# Changing a minibinder against a Bacillota S24/S26 family peptidase

The starting design is a 67-residue minibinder that lays its β-strands against an S24/S26 family peptidase from Bacillota. All structures and binding effects described here are computed, and none was measured experimentally.

Target sequence: MKQTGNIEQCLKDMGFAVVPISGTSMWPLLKEGKSQVQLVSGRTKQLKKGDIVLYRRKDGTLVLHRIIKIVKNNTYLVCGDHQWKSEEQIREDQILAAAQGFFINGRYIDEKIWWYRLYQKIWNGNLTIRRCCLAFLRLTGLEKKSLK

Starting design: QKPKEPYTVLVIFKRNGKIEHETIEVDASSDEEAYEKALEKSGEDRVFLIINGNVYYYPGGVTFELQ

Backbone model:
């Protein structure tokens, strides 16, 4: 049943792909085994702060993280939602696709829906605030409960 | 004998350059049975199915894995 597909070929052929979430780096929005992301390739030249992007690291690894800042010469600072340490100097040519929407709890959530925009503004507007929120969630045990 | 359970399957299509979604319900005793029934109930323009958190790329019936 399960078989590894070629995300890059799918994006080339179809202009979009739906992929499952692996790992915890995009928690709390996206949960491994429960969430999926709808990615589109046509937006890689229209990226903005707050967009979630699929990019390839120099070692060939595909990663799904959020743009925290756009830097000169069309390079990007990215960070997973579960992290507060960013990855620097991501170039536009490393970016394969951007998220258009999400499948959460069996429902499609367009990136333009109001509560997601509020989440994006609050959670991803200031990494120091995020770090404090994450510390609180860890201290109360809510992070551990949610990650299960 | 496994009892059949209701499955809610998300179906993703691409029509005229637009990405569309719908849900269908099937009764199945396994993810594999749900997949086969979803293929029967959905149109030929389906591209992905989401069943129990797993994504199937149609045509081909494969899932994508992100590292």
């Amino acid at each position: 049943m399960k078989q590894t597909g070629n995300i890059e070929q799918c994006l080339k052929d179809m202009g979009f792909a739906v992929v499952p979430i692996s790992g915890t780096s995009m928690w709390p929005l996206l949960k491994e085994g429960k969430s999926q992301v709808q990615l589109v390739s046509g937006r890689t030249k229209q990226l903005k702060k707050g967009d979630i992007v699929l990019y390839r690291r120099k070692d060939g690894t595909l990663v799904l993280h959020r743009i925290i800042k756009i830097v000169k010469n069309n390079t990007y600072l990215v960070c997973g939602d579960h992290q507060w340490k960013s990855e620097e100097q991501i170039r536009e040519d490393q970016i394969l696709a951007a998220a258009q929407g999400f499948f959460i709890n069996g429902r499609y959530i367009d990136e333009k829906i109001w509560w997601y925009r509020l989440y994006q503004k609050i959670w991803n507007g200031n990494l120091t605030i995020r770090r404090c929120c994450l510390a609180f969630l860890r201290l109360t045990g809510l992070e551990k409960k949610s990650l299960k | 004998q496994k009892p059949k359970e209701p499955y809610t399957v998300l179906v993703i299509f691409k029509r005229n350059g637009k990405i569309e979604h719908e849900t269908i319900e099937v009764d199945a005793s396994s993810d594999e049975e749900a997949y086969e029934k979803a293929l029967e109930k959905s149109g030929e323009d389906r591209v992905f199915l989401i069943i129990n958190g797993n994504v199937y790329y149609y045509p081909g019936g494969v899932t994508f894995e992100l590292q």

Binder Ile12, Phe48, Ile50 and Val55 cover a largely hydrophobic surface that includes target Phe16, Val18, Pro20 and Phe103. Binder Tyr57 rests against Cys10 and Met14 in a target helix, while the binder's fifth strand forms backbone hydrogen bonds with the target's N-terminal segment. Each candidate is built from, and compared with, the working design, meaning the best so far.

## p.Val47Leu

What follows from lengthening this hydrophobic side chain in the binder's third strand?

Result: Predicted binding is reduced. Leucine touches target Met14 and Phe16, as valine does, but binder Ile12 loses target Phe16, and binder His21 loses its hydrogen bond to target Gln38. The extra bulk may disturb neighbouring contacts.

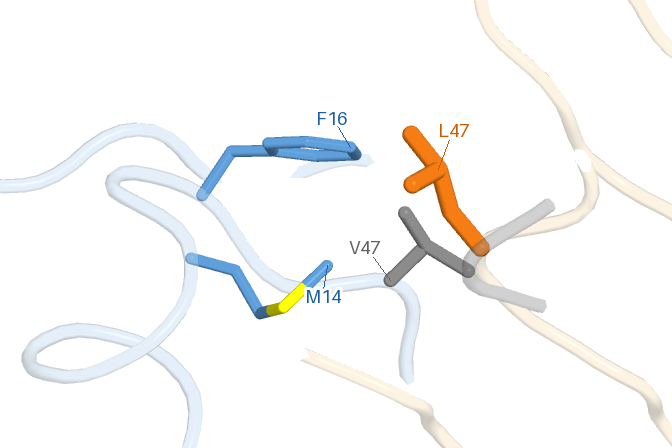
Close-up of p.Val47Leu, with the old side chain gray, the new one orange, and target Met14 and Phe16 blue. Here and below, any dashes link polar atoms that lie close in one sampled model; only those that persist from model to model count as bonds in the text.

## p.Tyr57Trp

How does a larger ring in the fourth strand fare against the target helix?

Result: This candidate underperforms in silico. Tryptophan keeps tyrosine's partners, target Cys10 and Met14, while binder His21, Ile50 and Phe64 lose target Gln38, Phe103 and Gly5, respectively. Fitting the ring may shift the binder in this background.

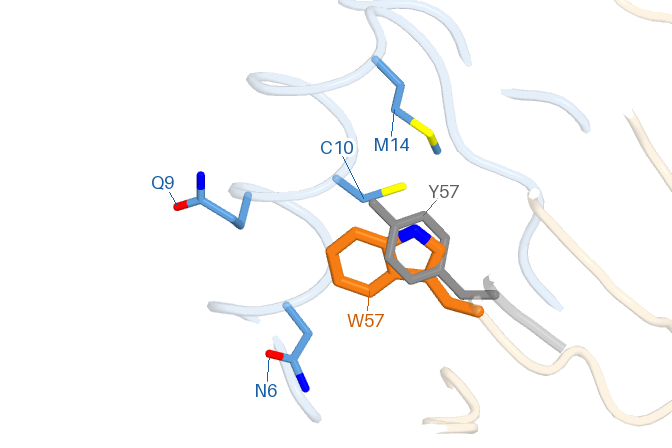
Position of p.Tyr57Trp beside target Asn6, Gln9, Cys10 and Met14.

## p.Leu10Ala

What happens when this first-strand side chain shrinks to a methyl group?

Result: Predicted binding is essentially unchanged. Leucine lies against target Phe103 and Gly106, whereas alanine only grazes them, suggesting that these contacts contribute little. Leucine stays.

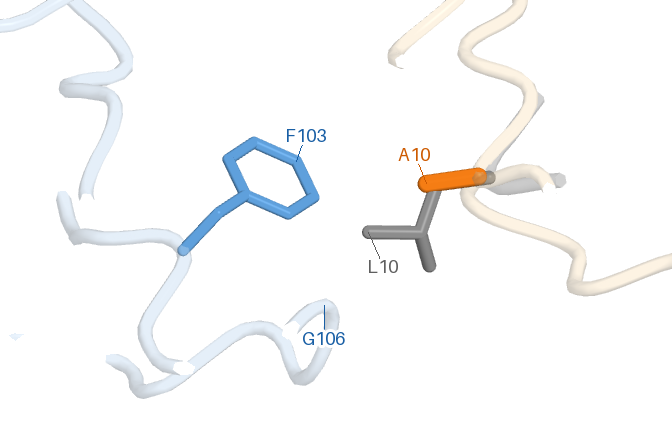
View of p.Leu10Ala with target Phe103 and Gly106.

## p.Leu10Val

What does a β-branched residue do at the same position?

Result: The change is predicted to be neutral and is not kept. Valine preserves the contacts with target Phe103 and Gly106, so the site seems tolerant of smaller nonpolar residues.

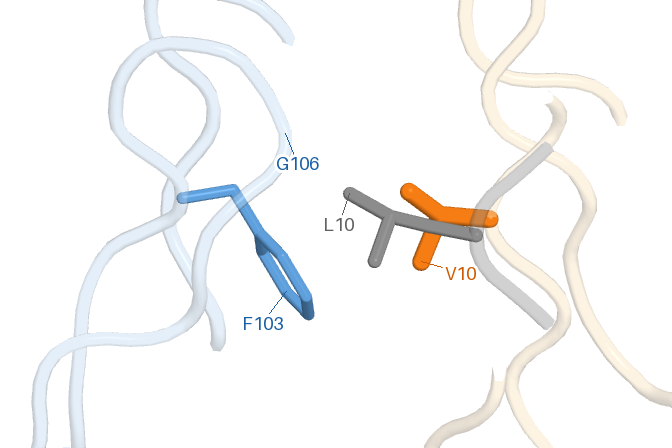
Target Phe103 and Gly106 beside p.Leu10Val.

## p.Glu65Asp

Does the length of this acidic side chain in the fifth strand matter?

Result: Predicted binding is about the same, and glutamate stays. Aspartate gives up the salt bridge to target Lys2 and only brushes target Gln3, Thr4 and Pro20. That ion pair appears dispensable.

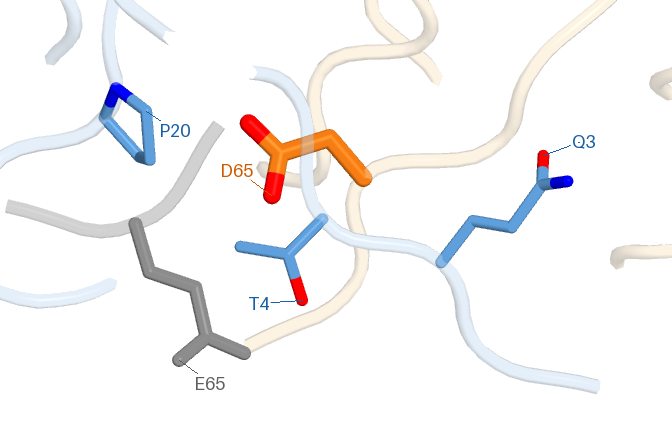
View of p.Glu65Asp with target Gln3, Thr4 and Pro20, the old binder superimposed on the new pose.

## p.Val55Tyr

What is the effect of an aromatic ring at this fourth-strand position?

Result: It is predicted to impair binding. Tyrosine adds target Val19 to valine's partners, Val18, Pro20 and Gln36. However, hydrogen bonds from binder Lys14 to the target Met14 backbone and from binder His21 to target Gln38 disappear. Despite some new contacts elsewhere, the ring may force a poorer overall fit.

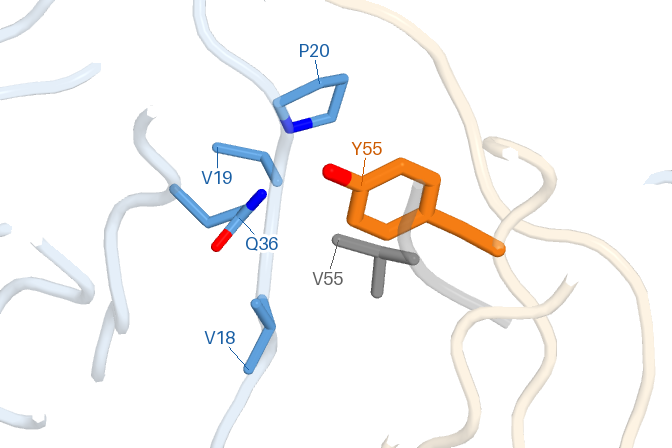
Target Val18, Val19, Pro20 and Gln36 around p.Val55Tyr.

## p.Gly53Asn/p.Pro59Lys

What comes of adding an amide in a loop and a positive charge in the fourth strand?

Result: Predicted binding is improved, and both changes enter the working design. Binder Asn53 meets target Gly33, whereas glycine's backbone bonded to target Gln36. Replacing a proline with no lasting contact, Lys59 forms a salt bridge with target Asp13 and hydrogen-bonds to its backbone. Binder Tyr57 also bonds to Asp13, while binder Val47 leaves the interface. Charge pairing plausibly helps, but neither change is tested alone.

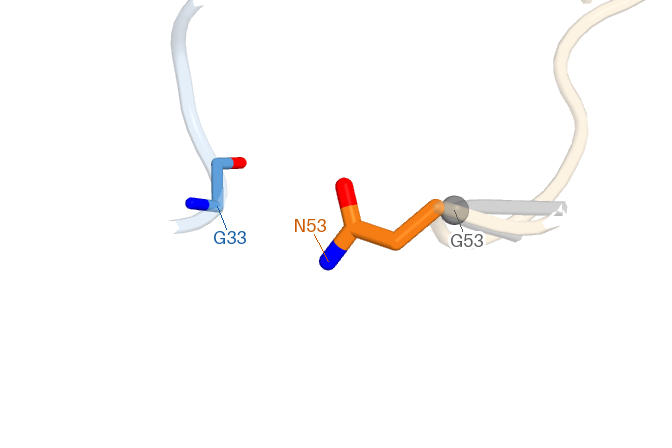
View of p.Gly53Asn with target Gly33, the old binder superimposed on the new pose.

## p.Val62Lys

How does a long, charged side chain fare in the fifth strand?

Result: The change is predicted to be neutral, so valine remains. Its contact with target Gln3 becomes marginal with lysine. Elsewhere, gains and losses may cancel: binder Val47 regains target Met14, for example, while binder Phe48 loses target Val18.

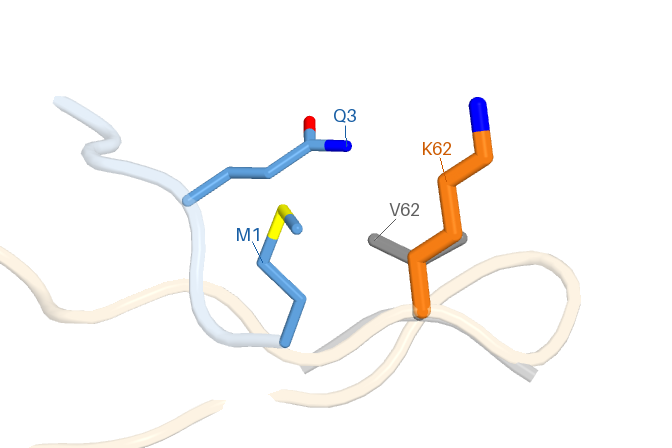
Close-up of p.Val62Lys with target Met1 and Gln3.

## p.Arg46Val/p.Val62Leu

What if a loop arginine becomes valine while position 62 grows but stays nonpolar?

Result: Predicted binding is effectively unchanged, and neither change is kept. Val46 lacks arginine's contact with target Met14, and Leu62 hardly reaches target Gln3. New contacts, including binder Val47 with target Met14, may compensate.

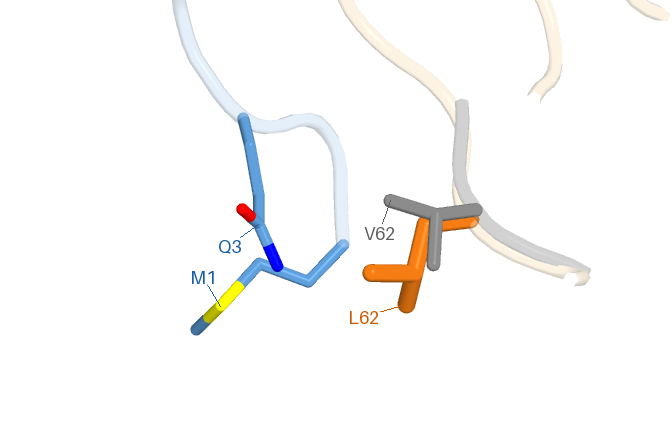
Target Met1 and Gln3 near p.Val62Leu.

## p.Tyr57Trp

How does tryptophan fare now that the binder carries Asn53 and Lys59?

Result: Here it is predicted to be neutral, and tyrosine stays. Both rings touch target Cys10 and Met14 and hydrogen-bond to Asp13; tryptophan also reaches target Gly5 and Gln9. The earlier penalty seems to depend on context, though the larger ring brings no advantage in either background.

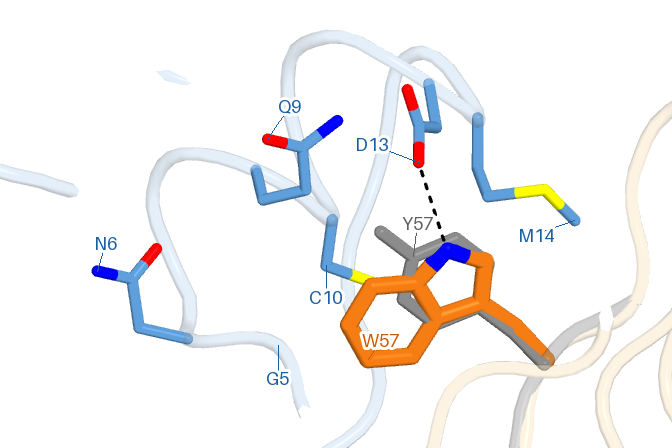
View of p.Tyr57Trp among target Gly5, Asn6, Gln9, Cys10, Asp13 and Met14.

## p.Asp45Pro

What does proline do in place of this loop aspartate?

Result: The candidate outperforms the working design in silico and replaces it. Neither residue has a persistent target contact, although binder Ile50 gains one with target Val18. Proline restricts backbone motion and may steady the loop, but direct contacts do not explain the gain.

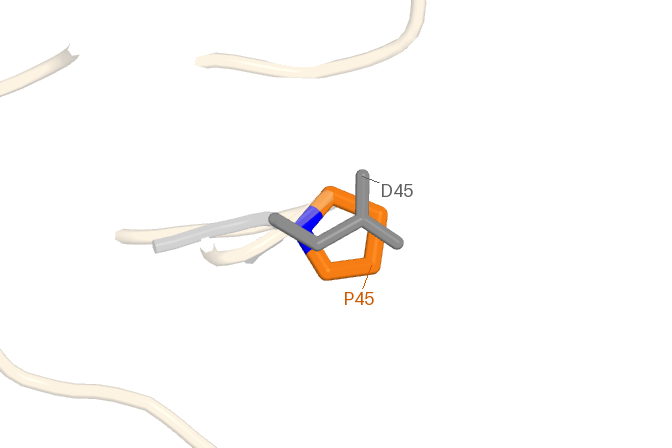
Close-up of p.Asp45Pro, with no target residue near enough to draw.

## p.Leu66Met

What is the effect of an unbranched hydrophobic residue near the binder's C-terminus?

Result: The change is predicted to be beneficial and is carried forward. In the working design, leucine touches target Gly5 and Cys10; methionine keeps both and adds Ile7. Its longer, flexible chain probably fits the target helix more closely. Binder Val55 and Phe64 also gain target Gln36 and Thr4, respectively, while binder Ile50 loses target Val18.

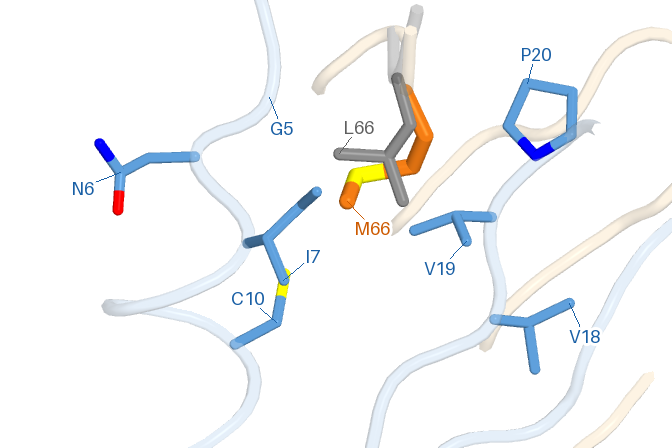
Target Gly5, Asn6, Ile7, Cys10, Val18, Val19 and Pro20 around p.Leu66Met.

## p.Ile19Lys

What happens when this second-strand residue takes a positive charge?

Result: Predicted binding is greatly reduced. Isoleucine rests against target Phe16, whereas the lysine variant cannot be placed reliably on the target. A charge may be costly beside that ring, though no dependable new contacts are available to confirm it.

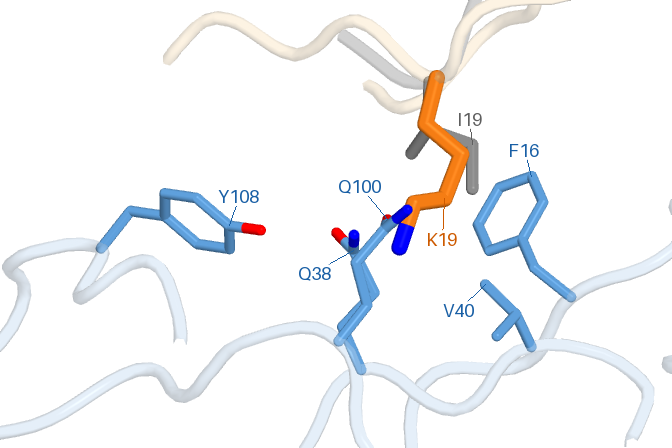
The p.Ile19Lys variant overlaid on the earlier pose, with target Phe16, Gln38, Val40, Gln100 and Tyr108.

## p.Tyr35Arg

How does arginine fare in the binder's helix?

Result: Predicted binding is about level, and the change is not adopted. Neither side chain consistently meets the target, which may explain the tolerance despite some shifted contacts elsewhere.

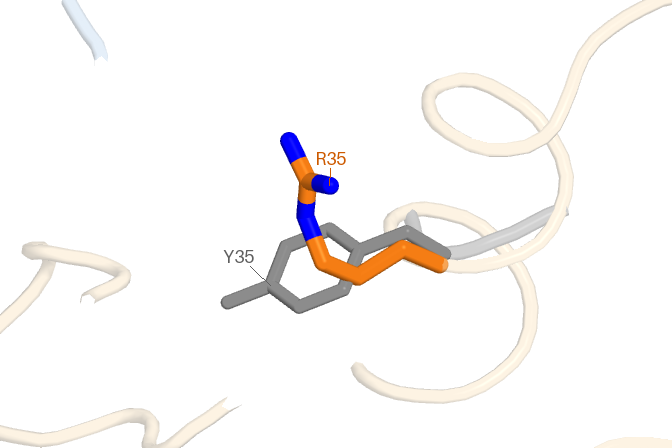
View of p.Tyr35Arg, with no target residue within drawing range.

## p.Tyr35Arg/p.Asn52Arg

What if that helix arginine is joined by another in a loop?

Result: The pair is predicted to be strongly deleterious. Neither original residue holds a target contact, yet no trustworthy bound arrangement emerges. Since p.Tyr35Arg alone is neutral, suspicion falls on Arg52, alone or in combination. It may disturb the loop carrying binder Asn53.

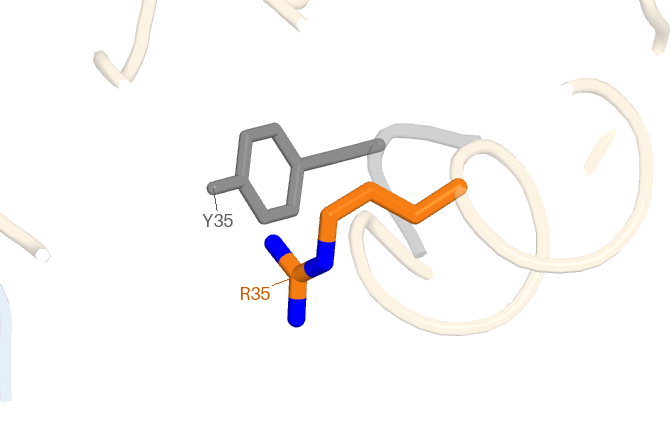
View of p.Tyr35Arg with the variant overlaid on the earlier pose and no target residue close enough to show.

## p.Val62Lys

What does this lysine do once the binder has Pro45 and Met66?

Result: It is now predicted to impair binding severely. Contact with target Gln3 fades as before, but this time binder Lys14 and Arg46 lose hydrogen bonds to the backbones of target Met14 and Asp13, respectively. A looser hold on that helix may explain why a previously neutral change becomes costly.

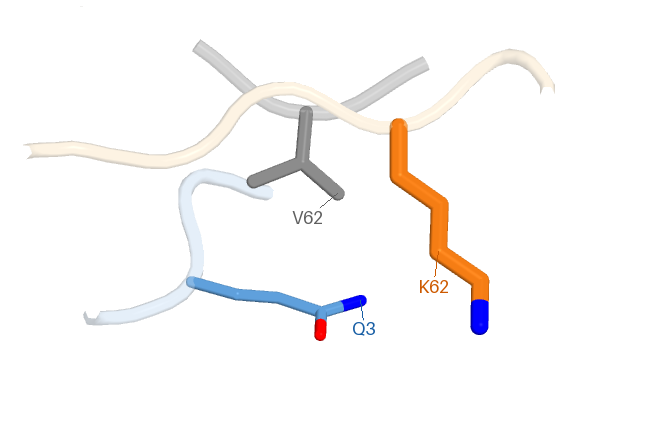
Target Gln3 beside p.Val62Lys.

## p.Val47Leu/p.Asn52Arg

How does the loop arginine fare alongside a third-strand leucine?

Result: The candidate underperforms by a wide margin in silico. Neither position steadily engages the target in the working design, and the variant's placement is too uncertain to interpret. Arg52 is again suspect, but p.Val47Leu was deleterious earlier, so their effects cannot be separated.

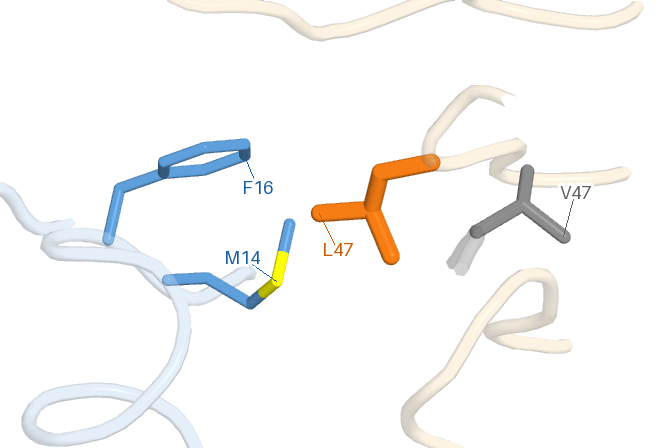
Close-up of p.Val47Leu with target Met14 and Phe16.

## p.Phe13Trp

What follows from enlarging this first-strand aromatic residue?

Result: Predicted binding is reduced. Phenylalanine skims target Met14 and Phe16, and tryptophan skims only Phe16. Binder Lys14 and Asn53 lose hydrogen bonds to the target backbone, and binder Ile50 loses target Phe103, suggesting that the bulk acts indirectly.

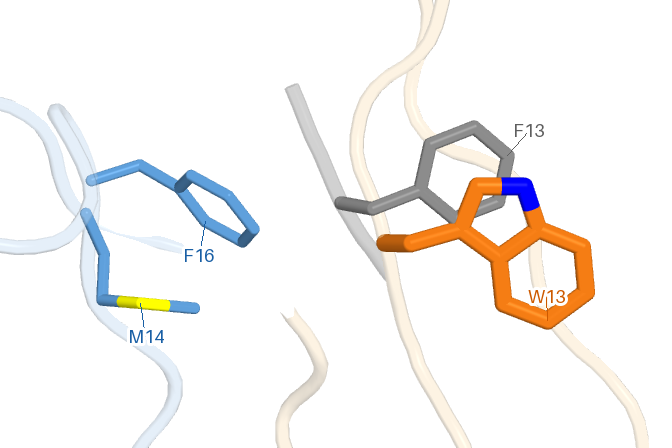
View of p.Phe13Trp with target Met14 and Phe16.

## p.Asp45Pro/p.Gly53Asn/p.Pro59Lys/p.Leu66Met

The best design overall carries these four changes. It far outperforms the starting design in silico, and its interface is predicted with confidence.

Final design: QKPKEPYTVLVIFKRNGKIEHETIEVDASSDEEAYEKALEKSGEPRVFLIINNNVYYYKGGVTFEMQ

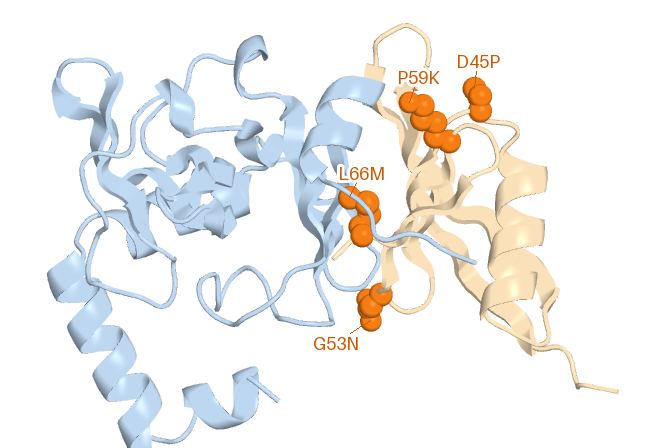
The final complex, with the target pale blue, the binder pale orange, and side chains that differ from the start as orange spheres.

## What this target wants from a binder

The predictions favor a hydrophobic sheet face, with binder Ile12, Ile19, Phe48, Ile50 and a compact Val55 covering target Phe16, Val18, Pro20 and Phe103. Along the target helix, they favor an aromatic residue at binder position 57 against Cys10 and Met14, and a flexible nonpolar one at 66 reaching Ile7.

Polar contacts surround this core in the model. Binder Lys59 pairs with target Asp13, and binder Asn53 hydrogen-bonds to target Gly33 and Gln36, although their predicted benefit is established only jointly. Binder Lys14 and Arg46 bond to the target helix backbone, and the fifth strand pairs with the target's N-terminal segment. Proline is favored at binder position 45, outside the contact surface.

The predictions disfavor lysine at binder position 19, the bulkier residues tried at 13, 47 and 55, and combinations containing Arg52. Binder Trp57 and Lys62 are neutral or deleterious depending on the background, while positions 10, 35 and 65 tolerate the single changes tried without predicted gain.